Substitutions in a minibinder against a PIN domain nuclease

A binder at this site had to cover exposed hydrophobic side chains while accommodating the acidic residues and backbone polar groups among them. The site spanned helices and loops of a PIN domain nuclease from Alphaproteobacteria, a component of a toxin-antitoxin system. Every statement about binding here came from a prediction, and structures and outcomes alike were computed rather than measured.

Target sequence: MSVVLDTNVLVWALEGDKALGSRAARLIDQAVIGGVAHVSAISFWELGLRIREGKFGLAIPLSDWRAQVLRLGVREVPVDGTIGVTASELQDLHFDPTDRLIVATALRLGASLATSDARLLAWKGPLACIDARV

Starting binder, 67 residues: SLPTLVAILIALNIFRLIMKVEEFIKWLREKGPSDDTEQDIKDFLKQLKKDVEDAIQFVEDFIKEIQ

Predicted complex (target, then binder):
Amino acid sequence: MSVVLDTNVLVWALEGDKALGSRAARLIDQAVIGGVAHVSAISFWELGLRIREGKFGLAIPLSDWRAQVLRLGVREVPVDGTIGVTASELQDLHFDPTDRLIVATALRLGASLATSDARLLAWKGPLACIDARV
Amino acid sequence: SLPTLVAILIALNIFRLIMKVEEFIKWLREKGPSDDTEQDIKDFLKQLKKDVEDAIQFVEDFIKEIQ
């Protein structure tokens, strides 16, 4: 089963943070080792902004962290124009551009989205989700 | 293949342990030297031993699940 990790879940899963629910952690580890875990390239931009704003920190530089995440088998998905258009057209979803791009990425891949965001979990669109809280 | 999956799982858990060490080193640098520094290191090493043991158990459990 292919899965896309939202930005928070990516960090929690790769650092073993207990904020990630134990069922979700097991499913995501299986996806990582199986080569079917994905992350949008936009998540690294989002992490870079949070670090610059002092809202988030990593123990190593972000570029090194990303390199290690990809070395472990997580697949980075670039944001192309079709993902951009899909993201803009999502109905009844809140206006966070990063969330929209990540959702559009999952839809393009036919993948589930692993997220803790209640608004994404409750969204009535054609998205399969993994609840990262459990 | 099974050996490949196990190797990746080991690498993932090693990466997590390395990040915990890096976080501790960063914390020590920000705190600066103090009378507590030796005890802080001993406490961290005690927790690190437990985390290593938990990581080994996690990998062993995975191997059992797929046999």
């Amino acid at each position: 089963m292919s899965v896309v990790l939202d930005t928070n879940v990516l960090v929690w899963a790769l650092e073993g943070d207990k904020a990630l629910g134990s069922r979700a952690a097991r499913l995501i580890d299986q996806a990582v080792i199986g080569g079917v875990a994905h992350v949008s390239a936009i998540s690294f931009w989002e992490l870079g902004l949070r670090i610059r704003e002092g809202k988030f920190g990593l123990a190593i530089p972000l570029s090194d962290w990303r390199a290690q995440v990809l070395r472990l088998g997580v697949r980075e998905v670039p944001v192309d124009g079709t993902i951009g258009v899909t993201a803009s057209e999502l109905q009844d979803l809140h206006f966070d551009p990063t969330d929209r791009l990540i959702v559009a990425t999952a839809l393009r891949l036919g993948a589930s989205l692993a997220t803790s965001d209640a608004r994404l979990l409750a969204w009535k669109g054609p998205l399969a989700c993994i609840d990262a809280r459990v | 293949s099974l050996p490949t999956l196990v190797a990746i799982l080991i690498a993932l858990n090693i990466f997590r342990l390395i990040m915990k060490v890096e976080e501790f080193i960063k914390w020590l640098r920000e705190k600066g030297p103090s009378d507590d520094t030796e005890q802080d290191i001993k406490d961290f090493l005690k927790q690190l031993k437990k985390d290593v043991e938990d990581a080994i158990q996690f990998v062993e459990d995975f191997i059992k699940e797929i046999q």

Binder helix 1 supplied most of the starting interface. Its I8 and L9 lay against target I33, L12 against target L72, and F15 against target L14, Q68 and L72. Binder R16 formed a salt bridge with target D29, hydrogen-bonded to the A13 backbone and touched E15 and G16. Binder M19 met target E15, I60 and W65, while E22 rested on target I60 and E23 sat near the like-charged target E15. From helix 2, binder F58 and F62 reached target D29 and I33, respectively.

1. R16K+E22V+E23I made the modelled interaction much weaker than that of the starting design. The binder could not be placed reliably, so its new contacts were unknown. Lysine kept the charge of R16 but lacked the branched guanidinium group that may have helped it span target A13 and D29. That effect could not be separated from the loss of the two glutamates.

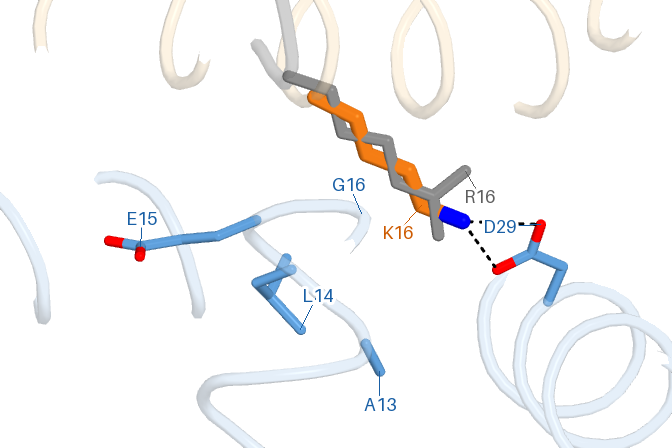
R16K beside target A13, E15, G16 and D29, with the old side chain in gray, the new one in orange and target residues in blue. Each close-up shows one of several predicted models, with close polar atoms joined by dashes; the text goes by what most predictions agree on, which may be fewer bonds.

2. With L12F alone, the modelled interaction became much weaker. Binder L12 had rested on target L72, and the variant had no dependable bound arrangement. Both residues were hydrophobic, so the size or shape of the rigid ring was the likely difficulty.

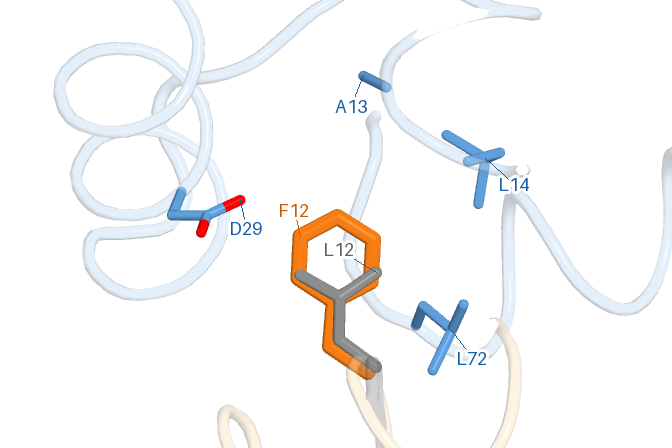
L12F beside target A13, L14, D29 and L72.

3. I8K strengthened the modelled interaction and was carried forward. The lysine lay against target I33 as the isoleucine had, and binder L5 now joined it there. The methylene chain of lysine could plausibly preserve a nonpolar contact while leaving its charged tip in water.

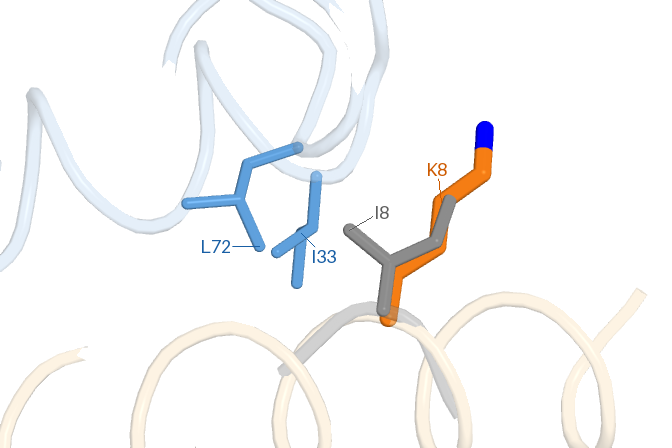
I8K beside target I33 and L72.

4. F15L+E22L+F58R gave a much weaker modelled interaction than the best design so far. Binder L15 retained target L72 but no longer reached L14 or Q68, and binder M19 lost target W65. L22 only grazed target A59 and I60, and R58, like the phenylalanine in the I8K design, only brushed target D29. Contacts appeared elsewhere, including a salt bridge from binder D54 to target K18. Reduced coverage at position 15 was a plausible cause, although it was not isolated here.

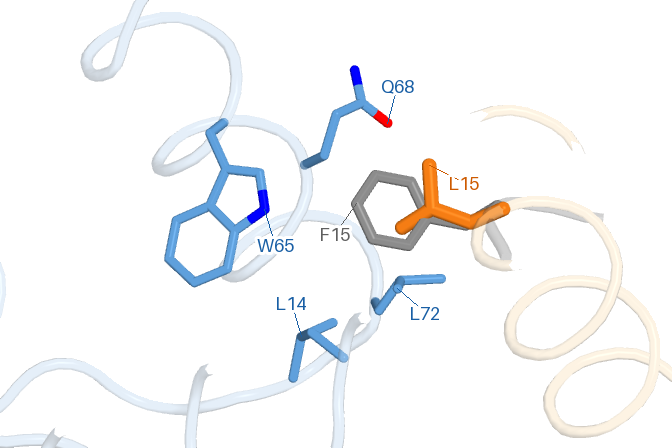
F15L beside target L14, W65, Q68 and L72.

5. After K8E+F15R+R16A, the modelled interaction was far weaker, and no reliable complex emerged. The substitutions reversed the charge beside target I33, put a cation where a ring had covered target L14 and L72, and removed the side chain paired with target D29. Any of these could have contributed.

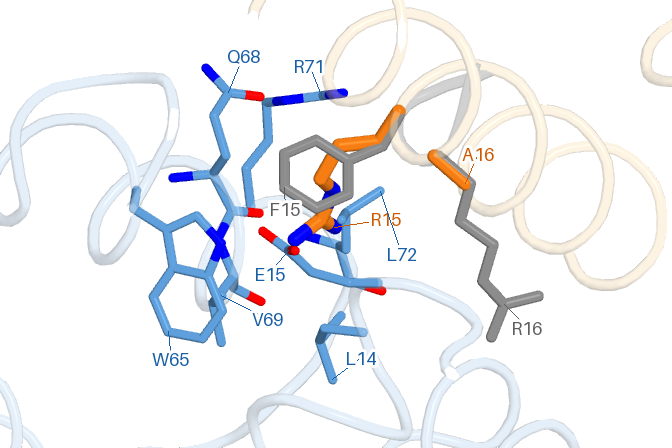
F15R+R16A laid onto the earlier design's pose, near target L14, E15, W65, Q68 and L72.

6. R16N+E23H greatly weakened the modelled interaction. Binder N16 hydrogen-bonded to the backbone of target A13 and L14 but had no salt bridge to D29. Binder H23 kept the glutamate's contact with target A59, touched L58 and hydrogen-bonded to E15, while binder M19 lost target W65. The added hydrogen bonds apparently did not make up for the lost ion pair and packing.

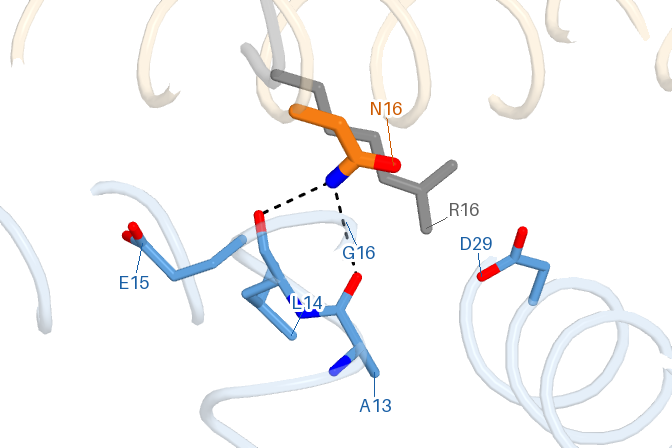
R16N beside target A13, L14, E15, G16 and D29.

7. For L12A+E23K, the modelled interaction was much weaker. In the best design so far, binder L12 lay against target D29 and E23 against target A59, whereas the variant's placement was uncertain. A lysine near target E15 seemed electrostatically reasonable, making the loss of leucine's bulk the likelier, though unproven, cause.

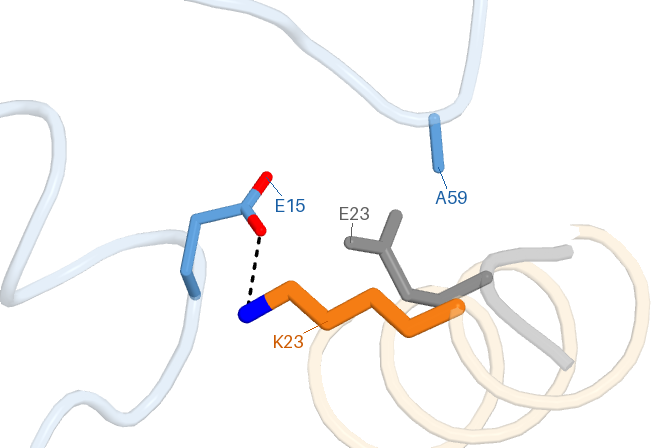
E23K beside target E15 and A59.

8. E22L+F58T made the modelled interaction much stronger, and both substitutions were kept. Direct contacts explained little: binder L22 only skimmed target A59 and I60, where glutamate had rested on I60, and T58 remained marginal to target D29. Elsewhere, binder L9 met target D29, binder D54 formed a salt bridge with target K18, and binder E65 hydrogen-bonded to target Q30. Removing a charge and a bulky ring may have let the helices settle differently. E22L had also been present in variant 4, so it did not ensure a gain.

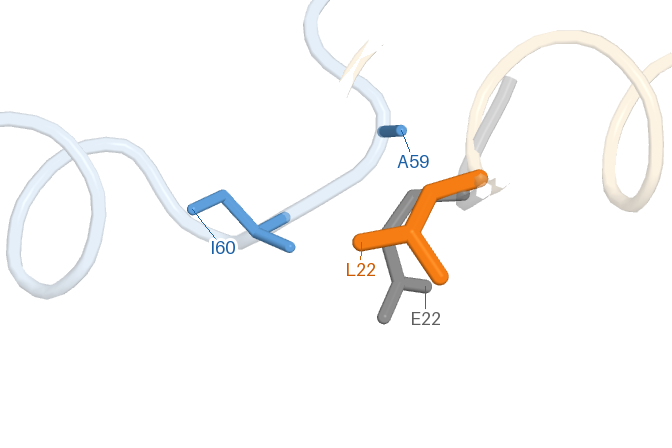
E22L beside target A59 and I60.

9. K20A left the modelled interaction essentially unchanged and was not retained. Binder K20 had made only glancing contact with target E15 and G16, and alanine made no persistent contact. The lysine therefore seemed to contribute little in this background.

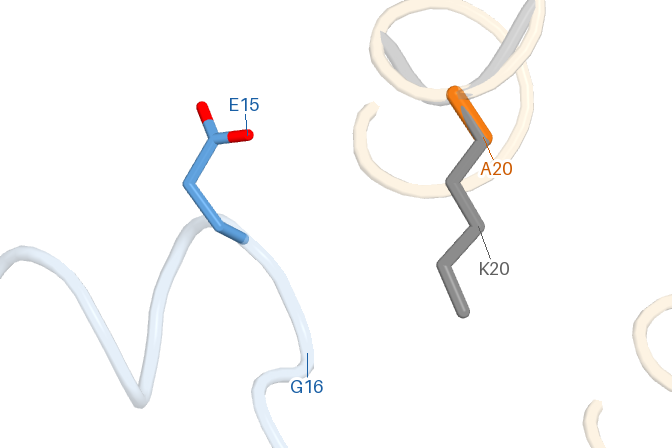
K20A beside target E15 and G16.

10. With L5F+L12Q+E65L, the modelled interaction weakened sharply, and the binder could not be positioned with confidence. Previously, binder L5 had touched target I33, L12 had touched target D29, and E65 had hydrogen-bonded to target Q30. The result was consistent with a preference for leucine at position 12, but the other substitutions could have shared responsibility.

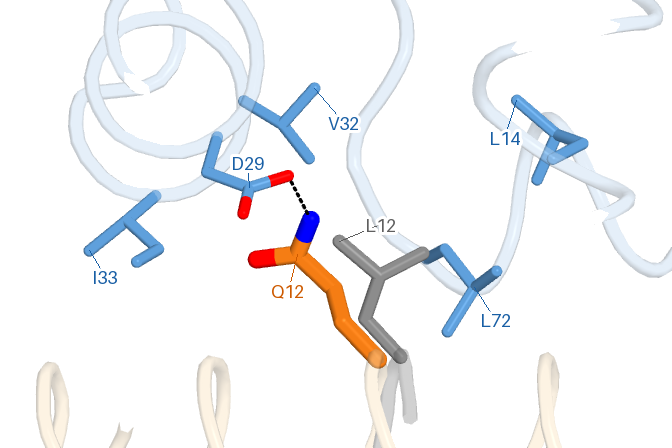
L12Q beside target L14, D29, V32, I33 and L72.

11. L5F+M19L produced a much weaker modelled interaction. Binder F5 scarcely reached target I33 and G34, where leucine had sat against I33. Binder L19 kept target E15 and I60 but lost W65. The contact of binder L9 with target D29 and the salt bridge from binder D54 also disappeared. Both replacements were hydrophobic, which suggested a mismatch of shape at one or both positions.

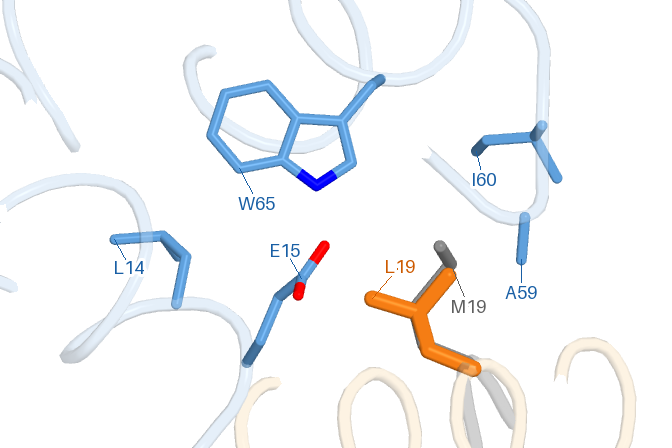
M19L beside target E15, I60 and W65.

12. F15M on its own left the modelled interaction far weaker. Methionine maintained contact with target Q68 and L72 but missed L14, and binder M19 lost target W65. As with leucine in variant 4, a nonaromatic side chain appeared unable to fill the space covered by the broad phenyl ring.

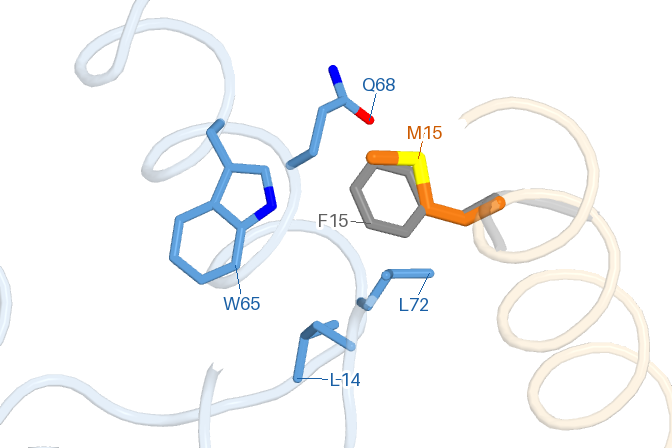
F15M beside target L14, W65, Q68 and L72.

13. With E23Q+F62Y+I66N, the modelled interaction grew stronger, and all three substitutions were carried forward. Binder E23 had been close to target E15, whereas neutral Q23 hydrogen-bonded to the target G57 backbone and lay against A59. Binder Y62 kept the ring's contact with target I33, and position 66 had no stable contact before or after. Binder L12 gained target V32, and K20 hydrogen-bonded to the target G16 backbone, although binder M19 lost target W65 and E65 lost its bond to target Q30. Replacing a repelled carboxylate with an amide was a reasonable explanation, but it was not tested alone.

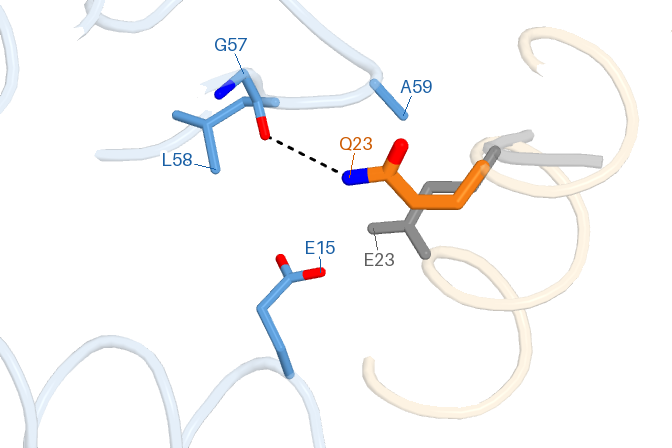
E23Q beside target E15, G57, L58 and A59.

14. L5R+L9M+K20H weakened the modelled interaction. Binder R5 and M9 still touched target I33, but position 9 lost target D29. H20 hydrogen-bonded to the backbone of target E15 instead of G16. Binder L12, Q23 and Y62 also lost their respective contacts with target V32, G57 and I33, suggesting a broader shift that could not be assigned to one substitution.

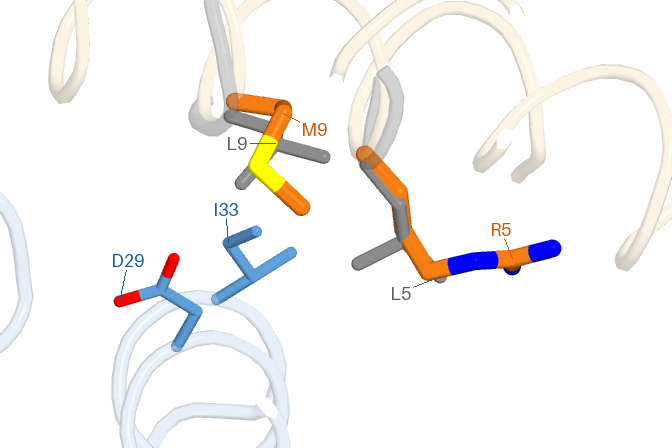
L5R+L9M beside target D29 and I33.

15. Y62F, a return to the starting residue, made no appreciable difference to the modelled interaction, and tyrosine stayed. Either ring lay against target I33. The hydroxyl group thus seemed dispensable and was unlikely to explain the gain in variant 13.

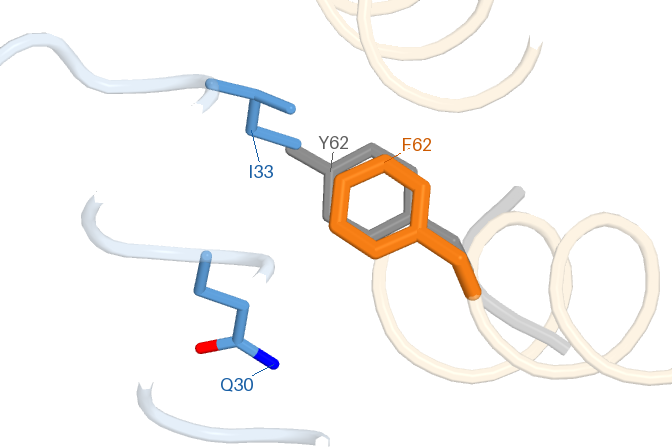
Y62F beside target Q30 and I33.

16. K8Y+R16W+Q47Y resulted in a much weaker modelled interaction, with no trustworthy bound structure. Binder K8 had touched target I33, while Q47 had made no lasting contact. Tryptophan could not reproduce the salt bridge from binder R16 to target D29, a likely cost, although the tyrosines may also have interfered.

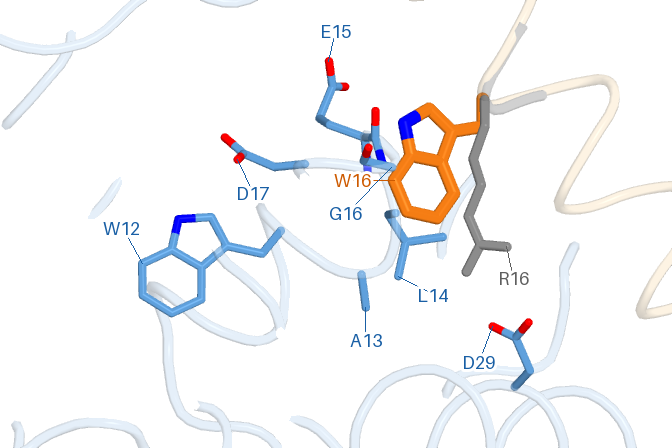
R16W laid onto the earlier design's pose, near target A13, E15, G16 and D29.

17. Following R16K+M19V+Q23V, the modelled interaction was weaker than in the best design so far. Binder K16 preserved the salt bridge to target D29 but not the hydrogen bond to A13. The shorter V19 lost target I60, and V23 lost the bond to target G57 and hardly reached A59. Binder K26 also lost a hydrogen bond to the target L58 backbone. Keeping the charge at position 16 may have limited the damage, although it had not sufficed in variant 1.

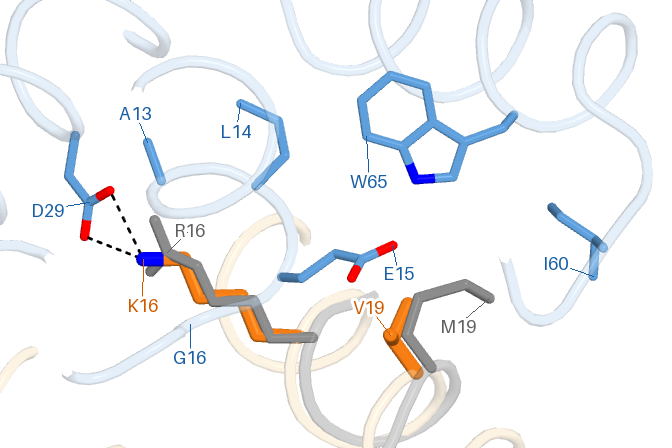
R16K+M19V beside target A13, E15, D29, I60 and W65.

The best design overall was variant 13, which carried I8K+E22L+E23Q+F58T+F62Y+I66N relative to the start. Its modelled interaction was much stronger than that of the starting design, and its interface was predicted with confidence.

Final sequence: SLPTLVAKLIALNIFRLIMKVLQFIKWLREKGPSDDTEQDIKDFLKQLKKDVEDAIQTVEDYIKENQ

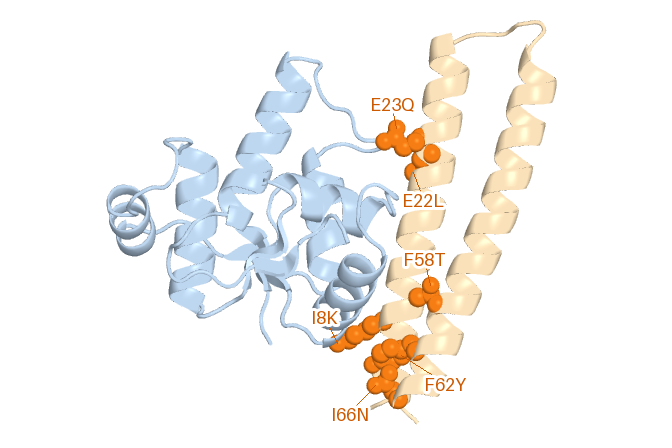
The final complex, with the target in pale blue, the binder in pale orange and side chains that differed from the start as orange spheres.

Taken together, the predictions favored an interface centred on binder L12, F15 and R16. Position 12 was best as leucine against target D29 and V32, and position 15 as phenylalanine across target L14, Q68 and L72, with a single substitution supporting each preference. At position 16, only arginine combined the salt bridge to target D29 with a hydrogen bond to the A13 backbone, although it was never replaced alone. Combined substitutions likewise favored leucines at binder positions 5 and 9 against target I33, and methionine at 19 against target E15 and I60. Contact with target W65 was not required.

Around this core, the predictions favored lysine at binder position 8 and either phenylalanine or tyrosine at 62 beside target I33, leucine at 22 together with threonine at 58, and, more tentatively, a neutral hydrogen-bond donor at 23 facing the target G57 backbone. They disfavored resizing L12, removing the ring of F15, and combinations that replaced R16, put phenylalanine at position 5 or put a branched side chain at 19.